Researcher: The binder covers a surface of a bacterial NUDIX domain-containing protein where aromatic side chains lie beside lysines and serines.

The target sequence is MAGERSVGLLLYRKRPPEGHVEVLIAKMGGPFWANKHAHSWTVPKGLVTEADADDAAAAEREFAEEMGRSAPPGTSADLGTSRSGSKTIVVLAREGDFDADDIVSNTFEVEWPPRSGLVQQFPEVERASWVTPQDARQLLAKSQTVFIDRLLELLANTGEVSG

The starting 70-residue minibinder is MFDFSDDKEMAIEFMESEIEGFSPEARESLREMLEDLRETNDDSPQSVLDIAYRVFDIIDEEEEEEEEEQ

Structure prediction before any mutation:
Amino acid sequence: MAGERSVGLLLYRKRPPEGHVEVLIAKMGGPFWANKHAHSWTVPKGLVTEADADDAAAAEREFAEEMGRSAPPGTSADLGTSRSGSKTIVVLAREGDFDADDIVSNTFEVEWPPRSGLVQQFPEVERASWVTPQDARQLLAKSQTVFIDRLLELLANTGEVSG
Amino acid sequence: MFDFSDDKEMAIEFMESEIEGFSPEARESLREMLEDLRETNDDSPQSVLDIAYRVFDIIDEEEEEEEEEQ
């Protein structure tokens, strides 16, 4: 019955002059992900807590924690849910800009290489990048690619540009 | 570190997708292991790497068997 709820903020922007859509995604850090390419990126997201007033507040808090700076202000559109195992993933979309080259990630420690006894530090987010919707579908975890489709559908239905 | 259950779930999801190309026997063994790991309450960063260690052991065993047969 009860799965945990994880909420993310998918920033998008429109590039002049054609207004082509780009989305901001983050590369997972640490030795497991270091040599992975496809499906090893995420929308910045994290678990909702009782302290969060709503999903938007949780998404903003998690974005700032993972990226090191607050998301740009703006209204958010609900892109619905997806499942990963027993978790429910919720993604909110927001138009805004963000300097992807200037993130500050928390770190974590793990033993690496395996069975070496050597404890090393790694960033939670290796890097961030603005990418096309086509690239995002290849790079994001498979459970999250649906949110790219829903973003483009939303933008097309509201008369905004499509990617 | 606060809560890495998302990282653990992403790693499990990734490995489930990657094993589609393995032998049927290896796929079944890995799926059972990944479900067991998903049900554990250990969400630490080491949990993600423990999943990877176990996957590497299975992959290494499959590769050794193939090399010996060839």
């Amino acid at each position: 019955m009860a799965g945990e709820r994880s909420v993310g903020l998918l920033l998008y922007r429109k590039r002049p002059p054609e207004g082509h859509v780009e989305v901001l995604i983050a590369k997972m850090g640490g030795p497991f992900w270091a040599n992975k390419h496809a499906h090893s990126w995420t929308v910045p997201k994290g678990l909702v807590t009782e302290a969060d007033a709503d999903d938007a507040a949780a998404a903003e808090r998690e974005f700032a924690e993972e990226m090191g700076r607050s998301a740009p202000p703006g209204t958010s559109a609900d892109l619905g849910t997806s499942r990963s195992g027993s978790k429910t993933i919720v993604v909110l979309a927001r138009e805004g800009d963000f300097d992807a080259d200037d993130i500050v990630s928390n770190t974590f420690e793990v033993e690496w290489p395996p069975r070496s006894g050597l404890v090393q530090q790694f960033p939670e987010v290796e890097r961030a990048s603005w990418v096309t919707p086509q690239d995002a579908r290849q790079l994001l975890a498979k459970s999250q690619t649906v949110f790219i489709d829903r973003l483009l559908e939303l933008l097309a239905n509201t008369g905004e540009v499509s990617g | 570190m606060f809560d890495f259950s998302d990282d653990k779930e992403m790693a499990i999801e990734f490995m489930e997708s990657e094993i589609e190309g393995f032998s049927p026997e290896a796929r079944e063994s890995l799926r059972e292991m990944l479900e067991d790991l998903r049900e554990t309450n250990d969400d630490s960063p080491q949990s993600v790497l423990d999943i990877a260690y176990r996957v590497f052991d299975i992959i290494d065993e499959e590769e050794e068997e193939e090399e010996e047969e060839q």

How do they meet?

Modeller: All structures and effects here are computed, not measured. Binder helix 1 runs across target F32 and W33 and reaches K45, K87 and S143. Helix 3 also meets target F32, along with F108 to W112.

Researcher: Does D3F/E9T weaken the interaction?

Modeller: No, the predicted interaction is essentially unaffected. In the binder's opening loop, D3 sits near the like-charged target E4, whereas F3 rests against target E124. In helix 1, T9 keeps target S84 but loses the hydrogen bond to G85. The pose shifts, and gains may offset losses. The starting design stays.

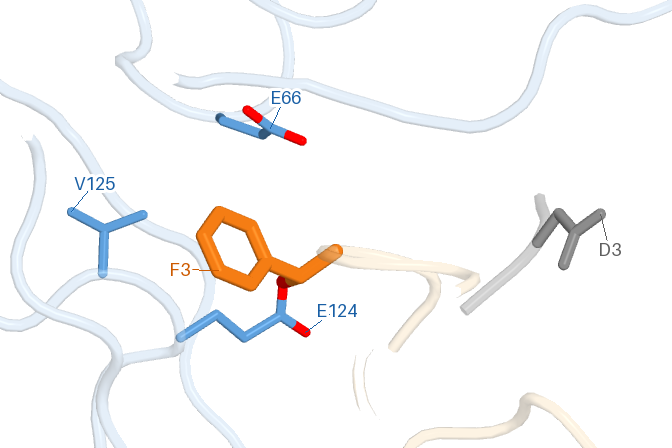
D3F near target E66, E124 and V125, with the old binder laid onto the new pose, the old side chain gray, the new orange and target residues blue. The close-ups each come from a single predicted structure, whose polar contacts are dashed; the discussion ignores those that don't recur across predictions.

Researcher: Would F14T/P45Y/V48F bind more weakly than the start, or more strongly?

Modeller: More weakly, the prediction says. In helix 1, the smaller T14 keeps target W33 and K36 but loses F32 and H39. In helix 3, Y45 adds hydrogen bonds to the target backbone, and F48 stays on target F32. Losing the F14 ring may outweigh those additions.

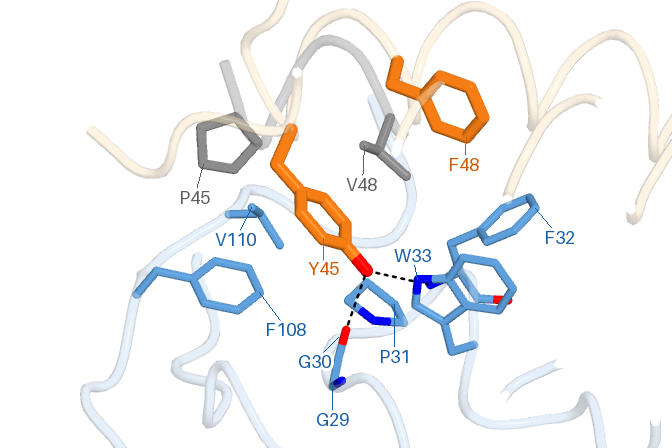
P45Y/V48F with target G29 to W33, F108 and V110.

Researcher: Does Y53L/F56S make the binder less effective?

Modeller: No, it is predicted to be more effective. Both positions lie in helix 3. L53 meets target W112 where Y53 meets P114, and position 56 only grazes the target either way. Leucine may fit this hydrophobic edge better, though the two effects cannot be separated. Both substitutions carry forward.

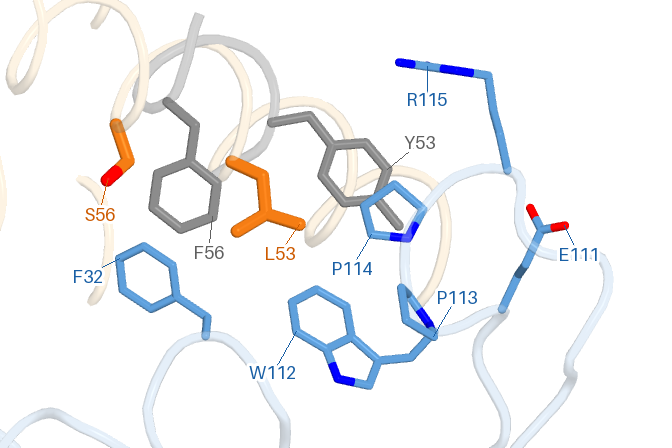
Y53L/F56S with target F32 and E111 to R115.

Researcher: Is S5I/E13R an improvement over the best design so far?

Modeller: No, it is a large step backward in predicted binding. Binder E13 hydrogen-bonds to target S84, S143 and the backbone of K142 and S143, while R13 only brushes S84 and G85. Arginine probably cannot replace a carboxylate that accepts hydrogen bonds. Earlier in helix 1, I5 also loses serine's bond to target K87.

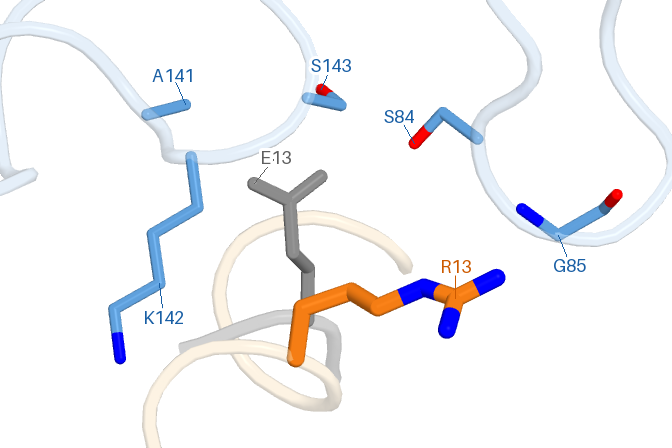
E13R with target S84, G85, K142 and S143.

Researcher: Does M10L/F14A/S17N weaken the interaction?

Modeller: Yes, the modelled interaction weakens. Along helix 1, L10 loses target T42, A14 no longer reaches target K36 or H39, and N17 touches target K142 without serine's hydrogen bond. Thinner packing and the missing bond could both contribute.

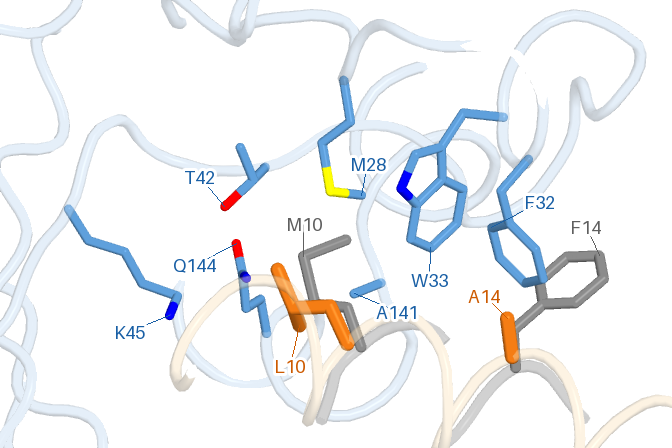
M10L/F14A with target M28, F32, W33 and T42.

Researcher: Would M1S/E9G/A11I bind more weakly or more strongly?

Modeller: More strongly, by the prediction. In helix 1, I11 touches both target F32 and W33, where alanine reaches only F32. S1 has no lasting contact, and G9 gives up hydrogen bonds to target S84 and G85. Fuller packing against the rings is a plausible cause, though it is not isolated. All three substitutions carry forward.

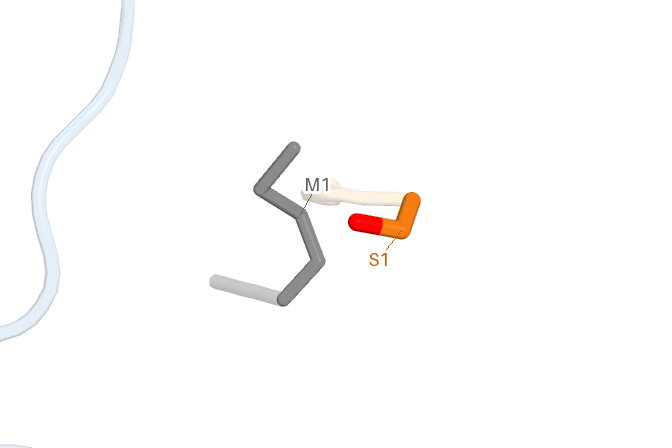
M1S, with the old binder laid onto the new pose and no target residue close enough to draw.

Researcher: Does D6K/M10D/E68A leave the binder less effective?

Modeller: Yes, it is expected to be less effective. In helix 1, D6 pairs with target K45 and K87 and hydrogen-bonds to target S6, whereas K6 pairs with target E66. D10 picks up target K45 but puts charge against the hydrophobic M28 and W33, probably at a cost. Binder position 68 makes no steady contact either way.

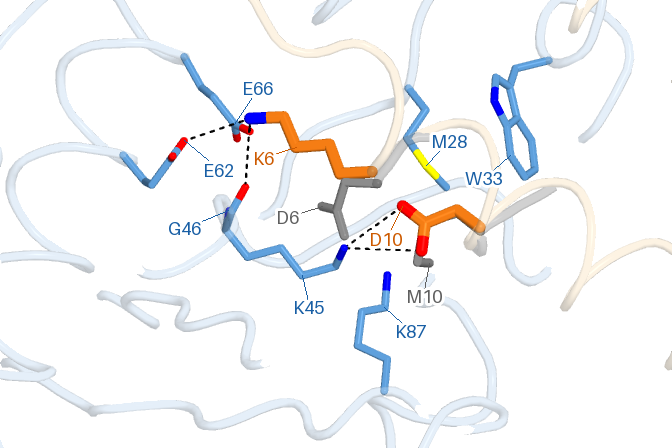
D6K/M10D with target M28, W33, K45, E66 and K87.

Researcher: Is F4K/D6E/Q46N an improvement?

Modeller: No, predicted binding falls back. E6 keeps aspartate's salt bridges, and N46 in helix 3 keeps glutamine's bond to the target E111 backbone. The clearest loss is in the opening loop, where F4 lies against target F108 and K4 finds no stable partner. That suggests the nonpolar contact matters.

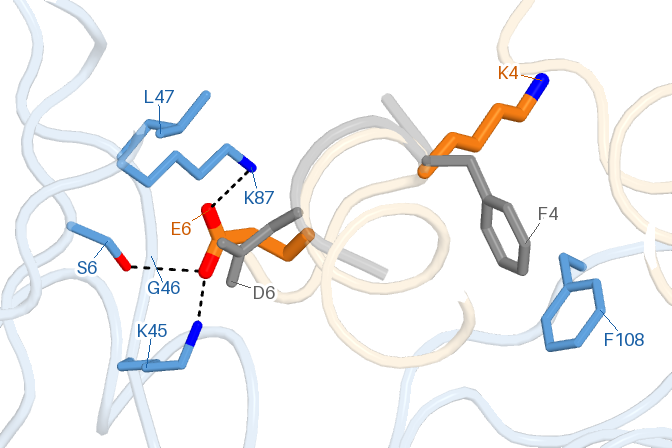
F4K/D6E with target S6, K45, K87 and F108.

Researcher: Does D6K/P45I weaken the interaction?

Modeller: Yes, the computed interaction is weaker, and the pose shifts. I45 adds target V110 to its contact with F108, but K6 also ends up against F108, without aspartate's salt bridges. The extra packing seems not to repay that loss.

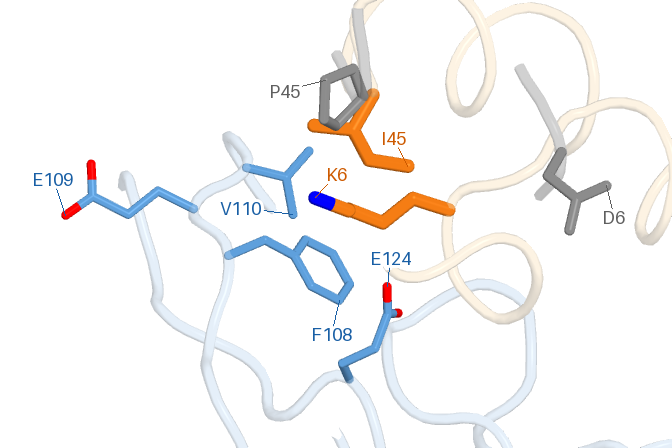
D6K/P45I with target F108, V110 and E124, the old binder laid onto the new pose.

Researcher: Would D6P/E13S/F14W bind more weakly or more strongly?

Modeller: Far more weakly, as modelled. Neither P6 nor S13 holds a steady contact, so two polar networks disappear, and the pose moves. W14 still covers target F32, W33 and K36, though not H39. The lost networks are the likely cause, and proline may also disturb helix 1.

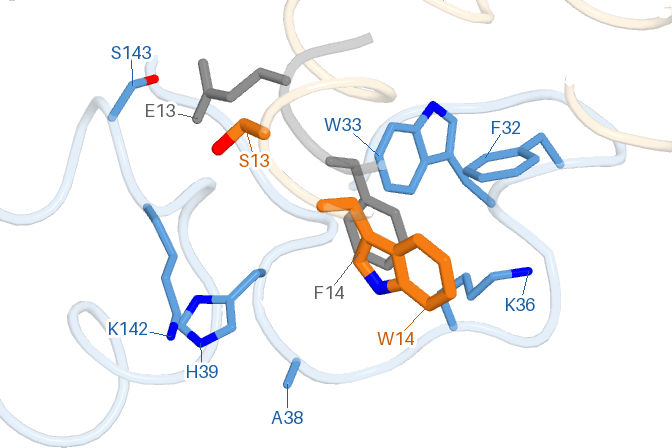
E13S/F14W with target F32, W33, K36, K142 and S143.

Researcher: Does D6K/M10D alone make the binder less effective?

Modeller: Yes, less effective in the prediction, so this pair does not need E68A to do harm. K6 again turns to target E66. D10 pairs with target K45 but loses methionine's contacts with W33 and A141. The new salt bridges appear to be poor replacements.

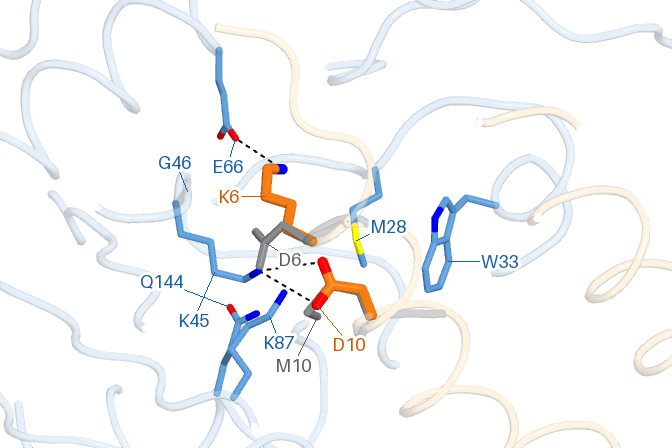
D6K/M10D beside target M28, W33, K45 and E66.

Researcher: Is D6K/L49V an improvement?

Modeller: No, it is a predicted step backward. K6 trades target K45 and K87 for E62 and E66, while the shorter V49 in helix 3 keeps target V110 but loses P31. Either change could contribute.

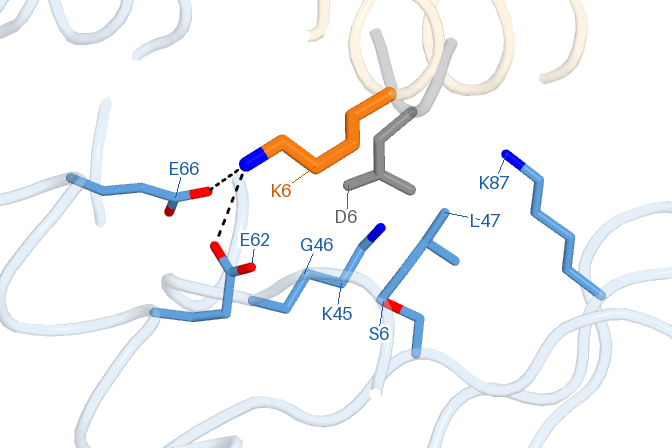
D6K with target K45, E62, E66 and K87.

Researcher: Does F2H/F4V/A52P weaken the interaction?

Modeller: Yes, predicted binding drops sharply. Binder F2 lies against target F108 and E124, whereas H2 only skims the surface. V4 retains target F108. P52 touches target F32, but proline lacks the backbone hydrogen that a helix needs and may distort helix 3. Binder E13 also loses its bond to target S84.

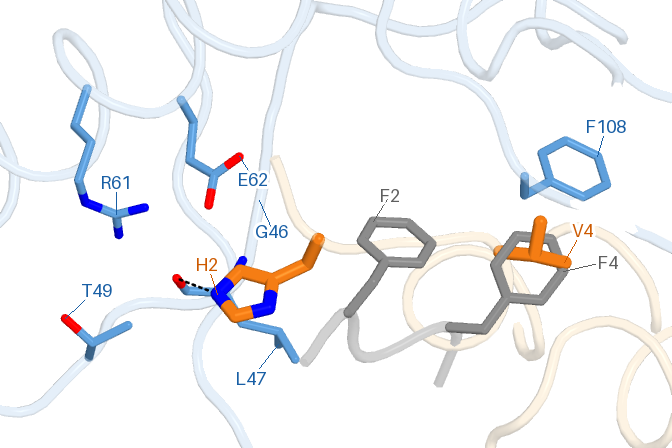
F2H/F4V with target L47, E62 and F108, the old binder laid onto the new pose.

Researcher: Would D6K/M15L bind more weakly or more strongly?

Modeller: Weaker binding is expected. L15 in helix 1 rests on target F32 as methionine does. K6 leaves aspartate's polar partners for target F108, and the pose shifts, so the charge reversal is the likelier cause.

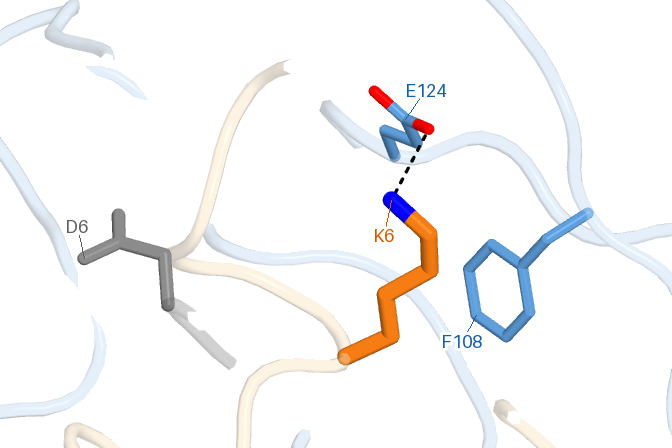
D6K with target F108 and E124, the old binder laid onto the new pose.

Researcher: Does F2H/R38E/S56Y render the binder less effective?

Modeller: Yes, this mutant is modelled as less effective. E38 in helix 2 gains hydrogen bonds to target S86, and Y56 settles on target F32, which binder L53 loses. H2 again gives up phenylalanine's packing. Those losses may outweigh the new contacts.

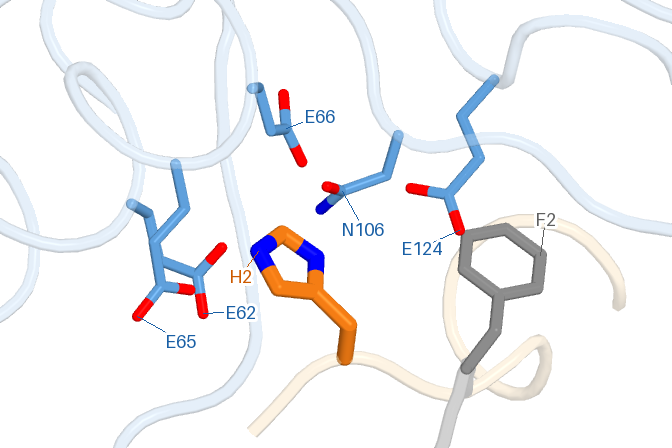
F2H with target E62, E65 and E124, the old binder laid onto the new pose.

Researcher: Is S5E/G9L/M10L an improvement over the best design so far?

Modeller: No, it is predicted to be on par and is not kept. E5 exchanges a backbone hydrogen bond to target K87 for a salt bridge, but sits near the like-charged target E4. L9 touches target K87, and L10 keeps target M28 and W33 while losing A141. The effects may cancel.

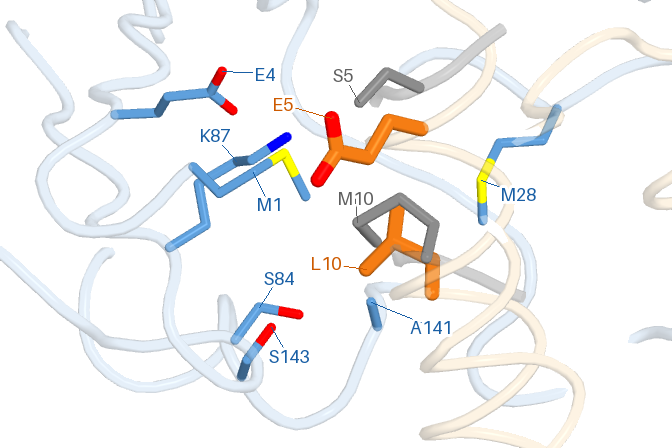
S5E/M10L with target E4, M28, K87 and A141.

Researcher: Which design is best overall?

Modeller: The one carrying M1S/E9G/A11I/Y53L/F56S. It is predicted to bind far better than the start, with a confidently modelled interface.

Its sequence is SFDFSDDKGMIIEFMESEIEGFSPEARESLREMLEDLRETNDDSPQSVLDIALRVSDIIDEEEEEEEEEQ

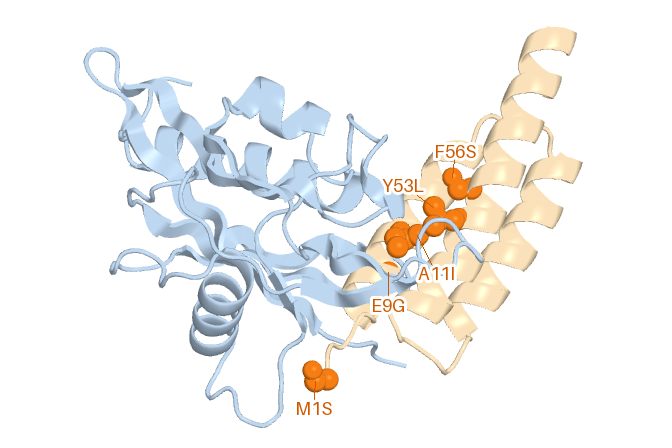
The final complex, with the target pale blue, the binder pale orange and side chains that differ from the start as orange spheres.

Researcher: What does this target want from a binder?

Modeller: The substitutions come in groups, so individual roles are inferred. The predictions favor two acidic anchors on helix 1: D6 between target K45 and K87, and E13 bonding to target S84, K142 and S143. They favor hydrophobic side chains at binder 10, 11 and 15, plus phenylalanine at 14, over target M28, F32 and W33. Binder F2 and F4 cover target F108, while binder L49 and L53 cover target P31, V110 and W112.

The predictions disfavor lysine or proline at binder 6, losing the acid at 13, charge at 4 or 10, small residues at 14, histidine at 2 and proline at 52. New salt bridges or hydrogen bonds elsewhere do not appear to make up for losing an anchor or the aromatic packing.